Researcher: The target is a tetratricopeptide TPR_2 repeat protein from Hyphomicrobiales, and the sequence may be only one domain of it. Such repeats are pairs of helices that often mediate protein-protein contacts. The binder is a 79-residue minibinder.
Target sequence: MSDPKEAIKLRVTDDLINFGEVPPEVNEILQRGVALYRHDSEGADKAFREALMLDPEALPTYLCLYKIHTYQGNLDEALAIATAGLMEAARQAGLDPDWRVWKTDQISSDVNSAGHFALYTLKALAFIHLRRDENAISRTYLAKIDELGAMEKVGGSVIAALAAGVD
Starting binder sequence: EEEEEELKEEIRELKKELLEAFEDQVNFSFSLKEFFRALFGGDEETQKLQLKIAERLIRRYKRRVRKLREEVEEEEEEE

Computed backbone of the complex, before any changes:
Amino acid sequence: MSDPKEAIKLRVTDDLINFGEVPPEVNEILQRGVALYRHDSEGADKAFREALMLDPEALPTYLCLYKIHTYQGNLDEALAIATAGLMEAARQAGLDPDWRVWKTDQISSDVNSAGHFALYTLKALAFIHLRRDENAISRTYLAKIDELGAMEKVGGSVIAALAAGVD
Amino acid sequence: EEEEEELKEEIRELKKELLEAFEDQVNFSFSLKEFFRALFGGDEETQKLQLKIAERLIRRYKRRVRKLREEVEEEEEEE
């Protein structure tokens, strides 16, 4: 007969997130933050900030942080974190810090790349600005994503529908 | 003029409610684990579901905005 505790351990192990290529110690902290999220959001935030201090180049940490703050309605913090993540992703991808000048041929199509993370973060910024009632700014991000041919890749059409619907 | 500014503020509040409801229904309905998994692999089915939820919430928002505008028009006619 299987031990109920062993069945519970198997389910927890099967629920781990694939954060891609991050250092093992960063991955452990991120997984801890995710496990805390549902019942201790302050603990999750603290864990993710610990991961950020340990490795400010680990891009998934920025997404964990801005997602929590977006959910909690901390939109100034979500904006600050997403902006910092965009700049770090741009740096890693060799992109100009001004996303407005990016060209399609400068951005890798590899979903594991810093370039893909940058495109995804543009979409997150579009949503954060929409949440802040800054529709014109949100549309500039959406227009850029569309110009770069990335709307489908990052789910930008969902945000575009929301922006158009409330306009 | 004063009623137009009040209407704009009420519509802004309905917009906030729409976007918060989307966040609650879509991102909360998809665990953090599923959302990060989609980040690295792409998920057309997830995007289609999110779009359907957004479209339903937008229709509700537009009905509520229309009702607010009708209420303001009725108040102006009574004055």
Where does the binder sit?

Modeller: Mostly against the target's helices, plus the loop around Asp14 to Phe19. Three binder helices make the contact. Helix 1 runs past target residues Tyr71, Phe127, Leu130 and Asp133; helix 2 lies near Ile17, Phe19, Cys64, Lys67 and Tyr120; helix 3 faces Val158, Leu162 and Gly165. Both the structures and the effects of each change are computed from interface scores; nothing here is measured in the laboratory.

Researcher: Start with binder helix 3, where alanine 54 rests on target Leu162. Would changing alanine 54 to lysine give a better binder than the parent, our starting design?

Modeller: No, a much worse one is predicted, so the parent stays. The model finds no reliable placement for the variant, so new contacts can't be read. A long, charged side chain probably suits a spot beside leucine poorly.

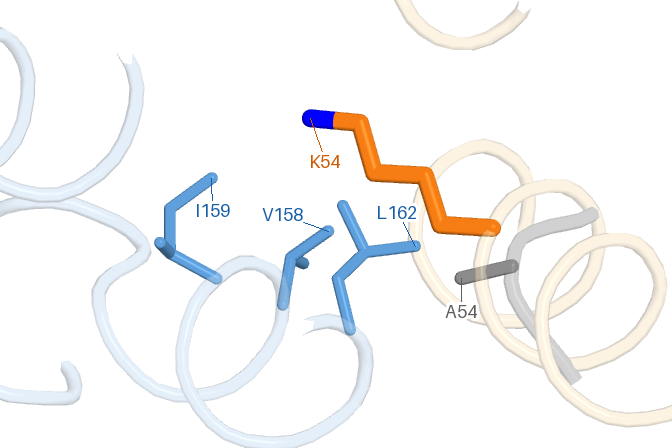
Alanine 54 to lysine, laid onto the earlier design's pose, near target Val158, Ile159 and Leu162; old side chain gray, new one orange, target residues blue. In every panel, a dashed line is a polar contact in that particular model; the text follows the consensus of the predictions, so the two can differ.

Researcher: The next candidate has two changes: glutamate 23 to lysine in helix 1, and phenylalanine 36 to leucine in helix 2. Glu23 touches target Tyr71 and Phe127; Phe36 touches Ile17, Phe19 and Cys64. Should this one bind worse than the parent?

Modeller: Yes, far worse by prediction, and the parent is kept. Again the pose is unreliable. One change reverses a charge and the other trades an aromatic ring for a smaller side chain; either could be at fault, and the pair can't say which.

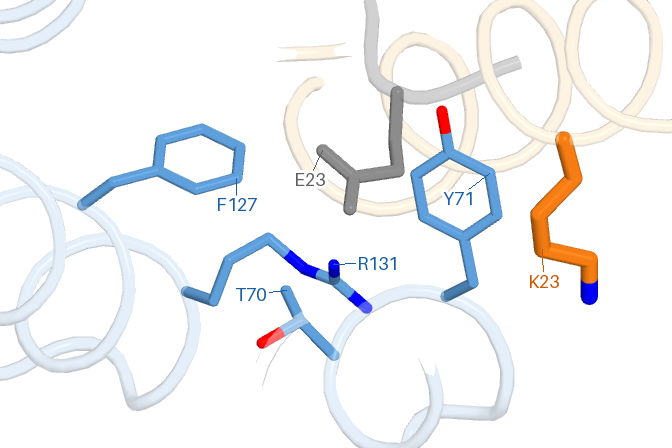
Glutamate 23 to lysine, laid onto the earlier design's pose, near target Thr70, Tyr71, Phe127 and Arg131.

Researcher: Now phenylalanine 40 to glutamine, late in helix 2. The phenylalanine lies against target Asn18 and Phe19. Is binding increased, decreased or unchanged?

Modeller: Increased, and by a large margin in the predictions. This candidate becomes the new parent. Gln40's side chain hydrogen-bonds to the backbone of target Asn18, and nearby Leu39 gains contact with His116. A polar side chain likely suits this stretch of exposed loop backbone better than a ring does.

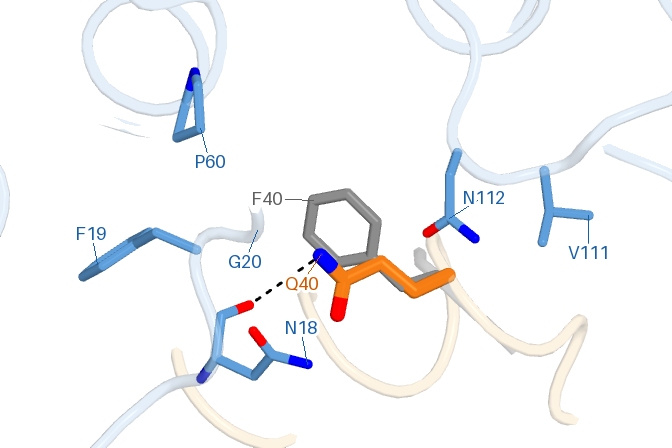
Phenylalanine 40 to glutamine, near target Asn18, Phe19, Pro60 and Val111.

Researcher: Two changes on that parent: leucine 32 to tyrosine in helix 2, and lysine 62 to glutamine in helix 3. Leu32 touches target Tyr37 and hydrogen-bonds to it through its own backbone; Lys62 touches Gly165. Is this a gain-of-binding variant?

Modeller: No, predicted binding is neutral, and the parent stays. Tyr32 reaches Val34, Tyr37, Phe48 and Lys67, and its side chain hydrogen-bonds to the backbone of Cys64. Gln62 does the same to Gly165. The contacts don't explain why these additions bring no benefit.

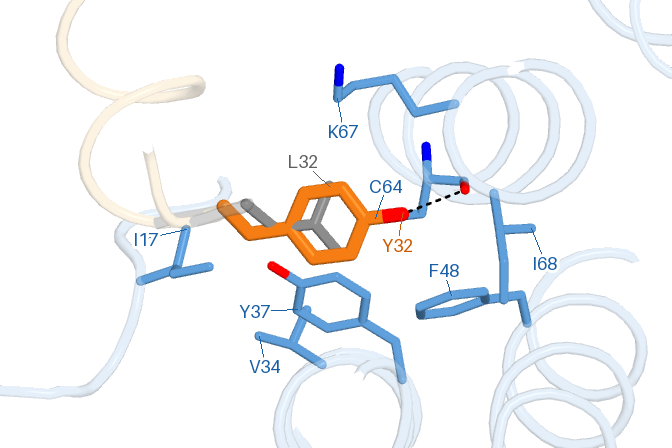
Leucine 32 to tyrosine, near target Val34, Tyr37, Phe48, Cys64 and Lys67.

Researcher: Then take leucine 32 to tyrosine alone, with the same starting contacts at Tyr37. Does it give a better binder than the parent?

Modeller: No, an equivalent one is expected, so the parent is unchanged. Tyr32 now touches only Val34 and Tyr37, without the bond to Cys64, while Leu39 loses His116. The larger ring's added contact may simply offset that loss.

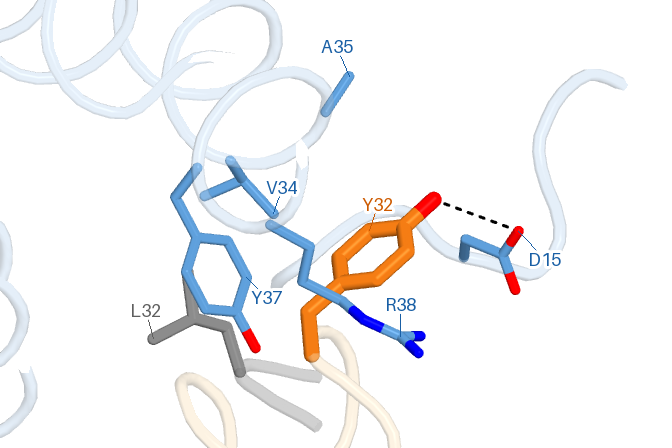
Leucine 32 to tyrosine, with the old binder laid onto the new pose, near target Val34, Tyr37 and Arg38.

Researcher: Next, phenylalanine 22 to lysine in helix 1 with leucine 39 to phenylalanine in helix 2. Phe22 sits among target Phe127, Val158 and Leu162. Leu39 touches His116 and Tyr120, and its backbone hydrogen-bonds to His116. Should we expect weaker binding than the parent's?

Modeller: Yes, the prediction is worse, and the parent is kept. Lys22 loses Val158. Phe39 keeps its bond and adds Leu63 and Phe117, and binder Phe30 picks up Tyr37, Lys67 and Ile68, yet the total still falls. A charge among nonpolar neighbours is a plausible cost, though the pair doesn't isolate it.

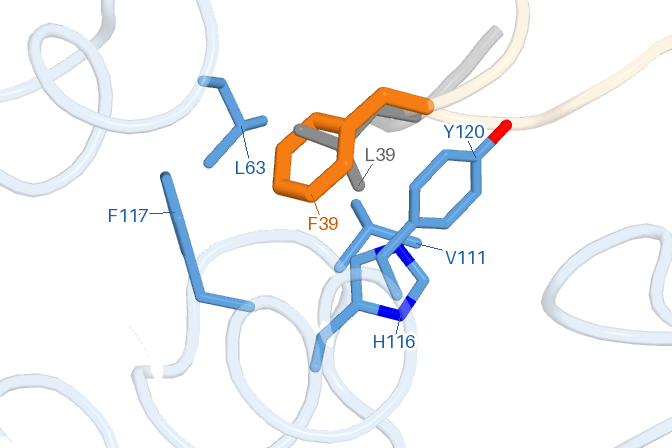
Leucine 39 to phenylalanine, near target Leu63, His116, Phe117 and Tyr120.

Researcher: Leucine 32 to valine, together with glutamine 47 to leucine at helix 3. Leu32 has its Tyr37 contacts; Gln47's side chain hydrogen-bonds to the backbone of target Glu152 and touches Gly155. Increased, decreased or unchanged?

Modeller: Decreased, strongly, according to the model. The parent stays. No trustworthy pose emerges, so the contacts can't be compared. Leucine's side chain can't replace glutamine's hydrogen bond, which may matter, but valine 32 could equally be responsible.

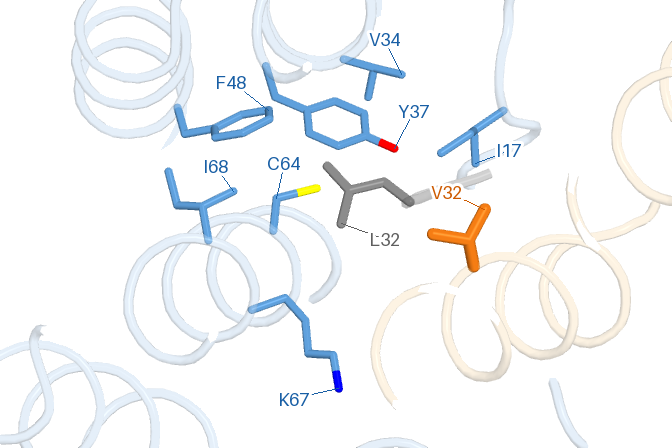
Leucine 32 to valine, near target Ile17, Val34, Tyr37, Cys64 and Lys67.

Researcher: Leucine 32 to valine again, now with glutamine 40 to isoleucine. Leu32 still holds Tyr37, and Gln40 still bonds to the backbone of Asn18. Does this candidate gain binding?

Modeller: No, it is predicted to lose binding, and the parent is retained. Val32 touches only Ile17. Ile40 still rests on Asn18 but can't form the side-chain hydrogen bond, a likely part of the loss. A new salt bridge from binder Glu23 to target Arg131 doesn't rescue it.

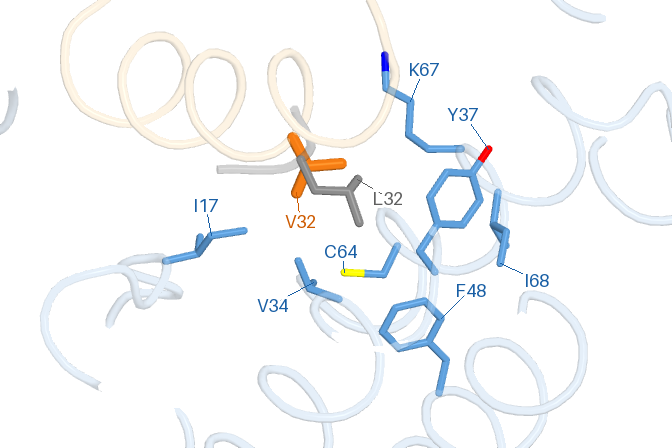
Leucine 32 to valine, near target Ile17, Val34, Tyr37, Cys64 and Lys67.

Researcher: Lysine 15 to arginine in helix 1, plus alanine 38 to glutamate in helix 2. Lys15 makes a salt bridge with target Asp133, a hydrogen bond with Asn135 and contact with Val166. Ala38 touches nothing steadily. Is the result a better binder than the parent?

Modeller: Yes, a better binder is predicted, and it becomes the new parent. Arg15 keeps those contacts and adds a side-chain hydrogen bond to the backbone of Leu130. Glu38 hydrogen-bonds to Tyr120 and forms a salt bridge with Lys123. Opposite charges probably help at both places, but the two changes aren't separated.

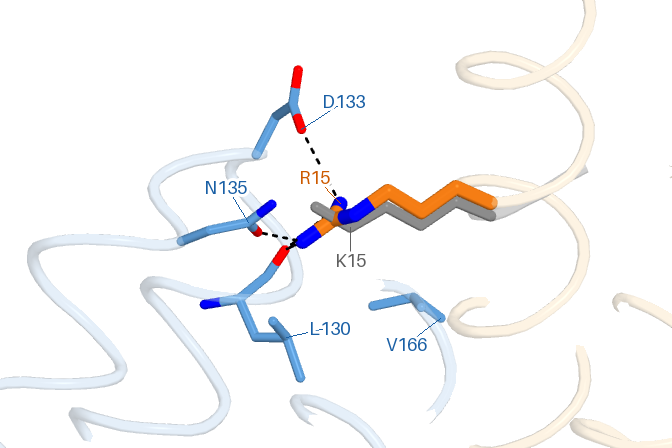
Lysine 15 to arginine, near target Leu130, Asp133, Asn135 and Val166.

Researcher: On this parent, isoleucine 58 to leucine in helix 3. The isoleucine touches target Leu162 and Gly165. Should it bind worse?

Modeller: No, about the same is predicted, so the parent stays. Leu58 touches the same two residues. The side chains match in size and polarity, which probably explains the tie.

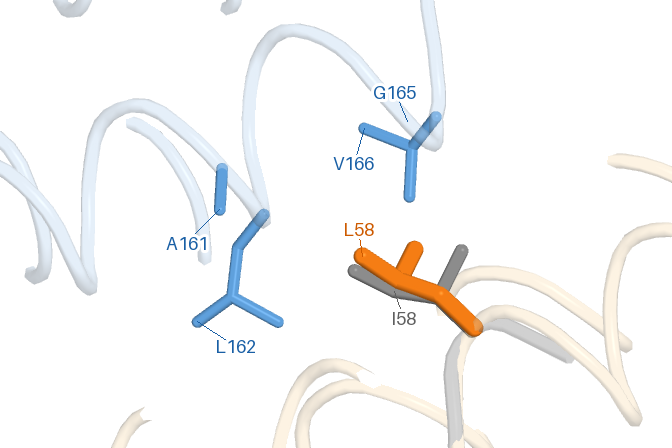
Isoleucine 58 to leucine, near target Ala161, Leu162, Gly165 and Val166.

Researcher: Phenylalanine 30 to methionine, in the loop between helices 1 and 2. Only its backbone is engaged, in a hydrogen bond to target Arg38. How would you classify the effect?

Modeller: Unchanged, by prediction, and the parent is kept. Met30 makes the same backbone bond. With the side chain off the target, its identity likely matters little to the interface.

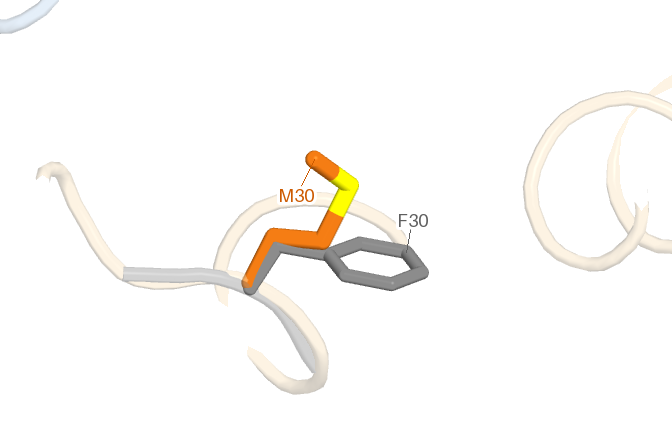
Phenylalanine 30 to methionine; no target residue is close enough to be drawn.

Researcher: Two changes in helix 1: glutamate 23 to leucine and asparagine 27 to isoleucine. Glu23 touches target Thr70, Tyr71 and Phe127 and has a salt bridge with Arg131. Asn27 touches Tyr71, and its backbone bonds to Arg38. Is this a gain-of-binding variant?

Modeller: No, the model expects a loss, and the parent stays. Leu23 keeps Tyr71 and Phe127 but, being uncharged, can't pair with Arg131. Ile27 makes no steady contact. Losing the salt bridge may contribute, though the changes came together.

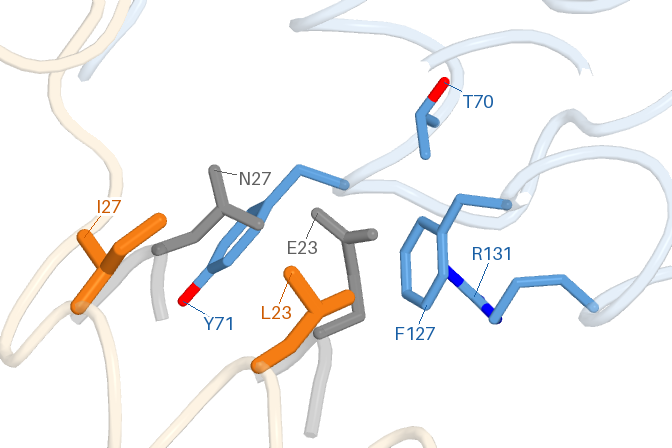
Glutamate 23 to leucine and asparagine 27 to isoleucine, near target Thr70, Tyr71, Phe127 and Arg131.

Researcher: Glutamate 38 to arginine, alone. The glutamate bonds to target Tyr120 and pairs with Lys123. Would the arginine make a better binder?

Modeller: No, a worse one is predicted, and the parent is kept. Arg38 has no steady contact, and neighbouring Leu39 loses its backbone bond to His116 and its touch on Phe117 and Tyr120. Arginine and Lys123 are both positive, so repulsion is a reasonable explanation.

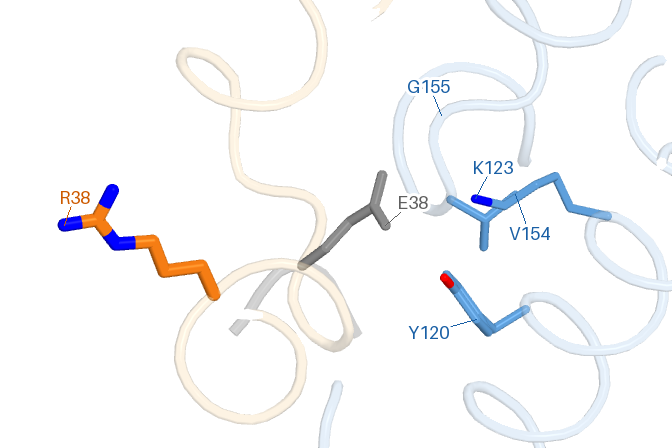
Glutamate 38 to arginine, near target Tyr120, Lys123, Val154 and Gly155.

Researcher: In helix 3, glutamine 50 to isoleucine and alanine 54 to leucine. Gln50 touches target Val158; Ala54 touches Leu162. Should the pair bind worse than the parent?

Modeller: Yes, far worse in the predictions, so the parent stays. Ile50 keeps Val158, and Leu54 reaches Val158, Ala161 and Leu162. But binder Ile58 loses Leu162 and Gln47 loses Gly155. The added bulk may displace neighbours; which change does so is unresolved.

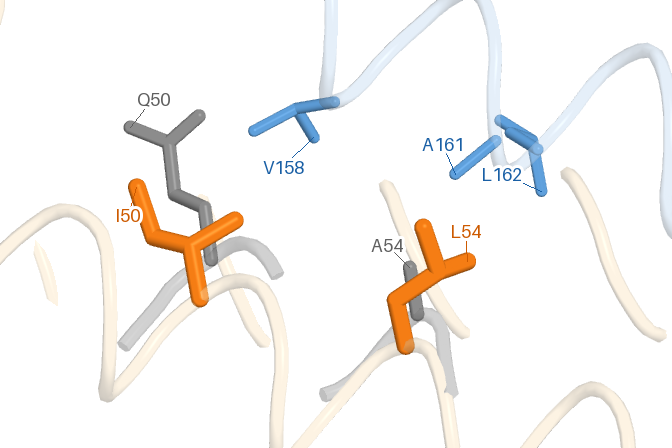
Alanine 54 to leucine and glutamine 50 to isoleucine, near target Val158, Ala161 and Leu162.

Researcher: Glutamate 20 to aspartate in helix 1, with glutamate 38 to aspartate in helix 2. Glu20 is only marginally near target Arg131; Glu38 has Tyr120 and Lys123. Increased, decreased or unchanged?

Modeller: Unchanged, as far as the model can tell, and the parent remains. Asp20 forms a salt bridge with Arg131. Asp38 keeps its hydrogen bond to Tyr120 but loses the salt bridge with Lys123. One charge pair gained and one lost may cancel out.

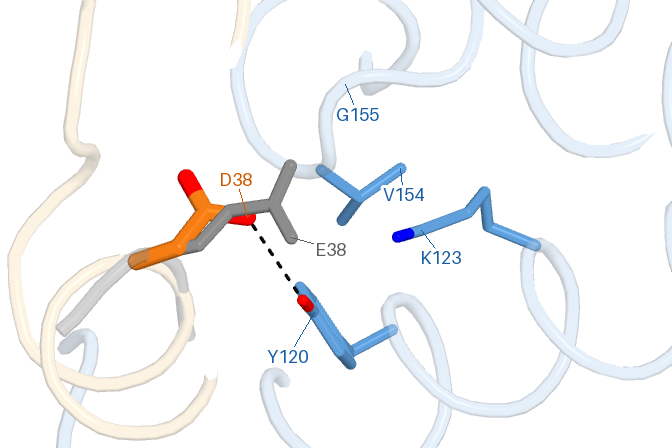
Glutamate 38 to aspartate, near target Tyr120, Lys123, Val154 and Gly155.

Researcher: Glutamate 23 to serine and leucine 32 to phenylalanine. Glu23 has its salt bridge with Arg131 and contacts at Thr70, Tyr71 and Phe127. Leu32 touches Tyr37, Cys64 and Lys67, with its backbone bond to Tyr37. Does this gain binding?

Modeller: No, the predicted effect is neutral, and the parent stays. Ser23 hydrogen-bonds to Arg131, while Phe32 adds Val34 and Ile68 to its contacts. The ring's wider nonpolar reach may compensate for the lost salt bridge.

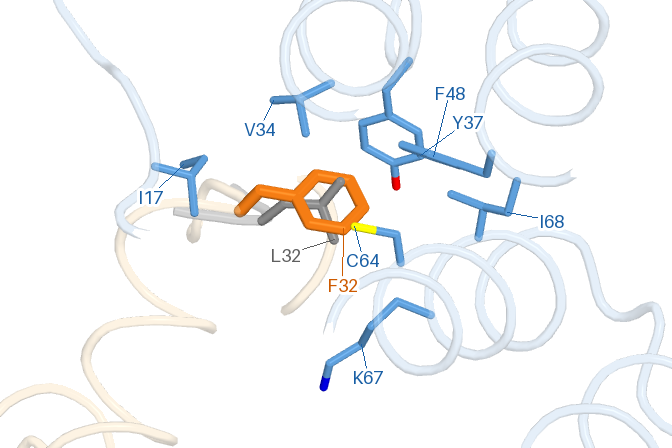
Leucine 32 to phenylalanine, near target Val34, Tyr37, Cys64, Lys67 and Ile68.

Researcher: Glutamate 38 to leucine, with tyrosine 61 to arginine in helix 3. Glu38 still holds Tyr120 and Lys123; Tyr61 touches target Val166. Is this better than the parent?

Modeller: No, much worse is the prediction, and the parent is kept. Leu38 scarcely meets Tyr120 and can't pair with Lys123, a likely cost. Arg61 keeps Val166 and bonds to the backbone of Gly165, but binder Ile58 and Lys62 lose contacts nearby. The shares of blame stay unknown.

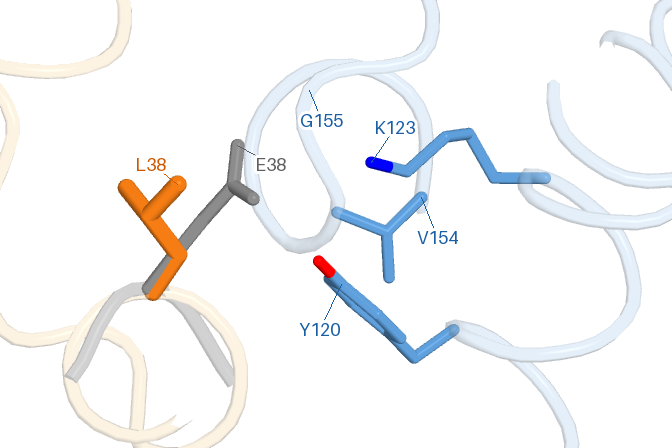
Glutamate 38 to leucine, near target Tyr120, Lys123, Val154 and Gly155.

Researcher: Phenylalanine 36 to alanine in helix 2, and glycine 41 to tryptophan in the loop after it. Phe36 touches target Ile17, Phe19, Pro60, Leu63 and Cys64; Gly41 just grazes Val111. Should this bind worse than the parent?

Modeller: Yes, worse is predicted, so the parent stands. Ala36 retains only Ile17, while Trp41 settles on Val111. Alanine is probably too small to fill the phenylalanine's place, and the new ring doesn't make up for it, though the two weren't tested apart.

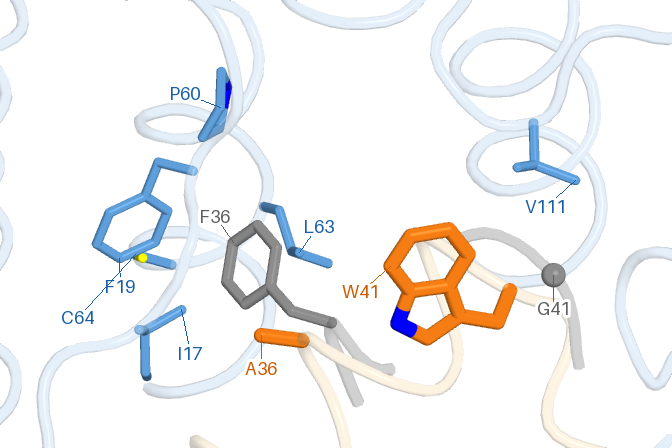
Phenylalanine 36 to alanine and glycine 41 to tryptophan, near target Ile17, Phe19, Pro60, Leu63, Cys64 and Val111.

Researcher: Which design ends up best?

Modeller: The parent carrying phenylalanine 40 to glutamine, lysine 15 to arginine and alanine 38 to glutamate. It is predicted to bind far better than the starting design.
Final binder sequence: EEEEEELKEEIRELRKELLEAFEDQVNFSFSLKEFFRELQGGDEETQKLQLKIAERLIRRYKRRVRKLREEVEEEEEEE

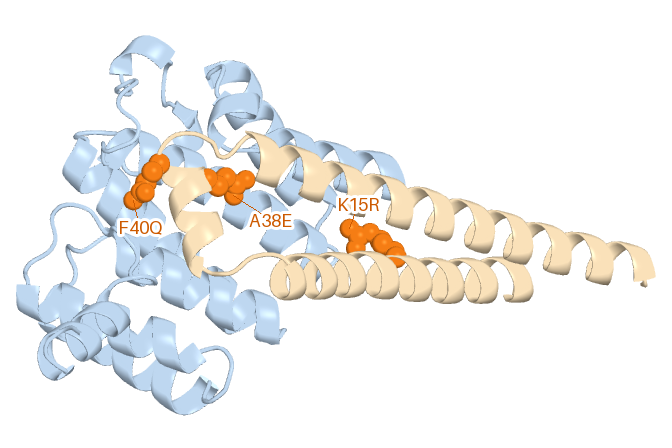
The whole final complex, target pale blue and binder pale orange, with the side chains that differ from the start as orange spheres.

Researcher: What does this target want from a binder?

Modeller: The predictions favor a nonpolar core with polar groups placed to match the target around it. Phe36 is best left large and aromatic, since both candidates that shrink it lose, though each carries a second change. Phe22 also looks worth keeping among Phe127, Val158 and Leu162, on the evidence of one paired loss.

At position 32, leucine, tyrosine and phenylalanine come out level; valine appears only in losing pairs. Position 54 seems to need a small side chain: lysine alone fails badly, and leucine fails in a pair. Position 58 accepts isoleucine or leucine.

For the polar positions, glutamine 40 is the clearest gain, matching the backbone of Asn18. Position 38 favors an acid near Tyr120 and Lys123: arginine alone loses, leucine loses in a pair, and aspartate holds level in one. Arginine 15 suits Asp133, but its gain came alongside glutamate 38. At position 23, facing Arg131, lysine and leucine occur in losing pairs, while serine is tolerated in a neutral one.

So avoid positive charge near Lys123, charge or bulk at position 54, and greasy replacements where a side chain hydrogen-bonds to the target. And don't judge a change by added contacts alone; several candidates gain them without any predicted benefit.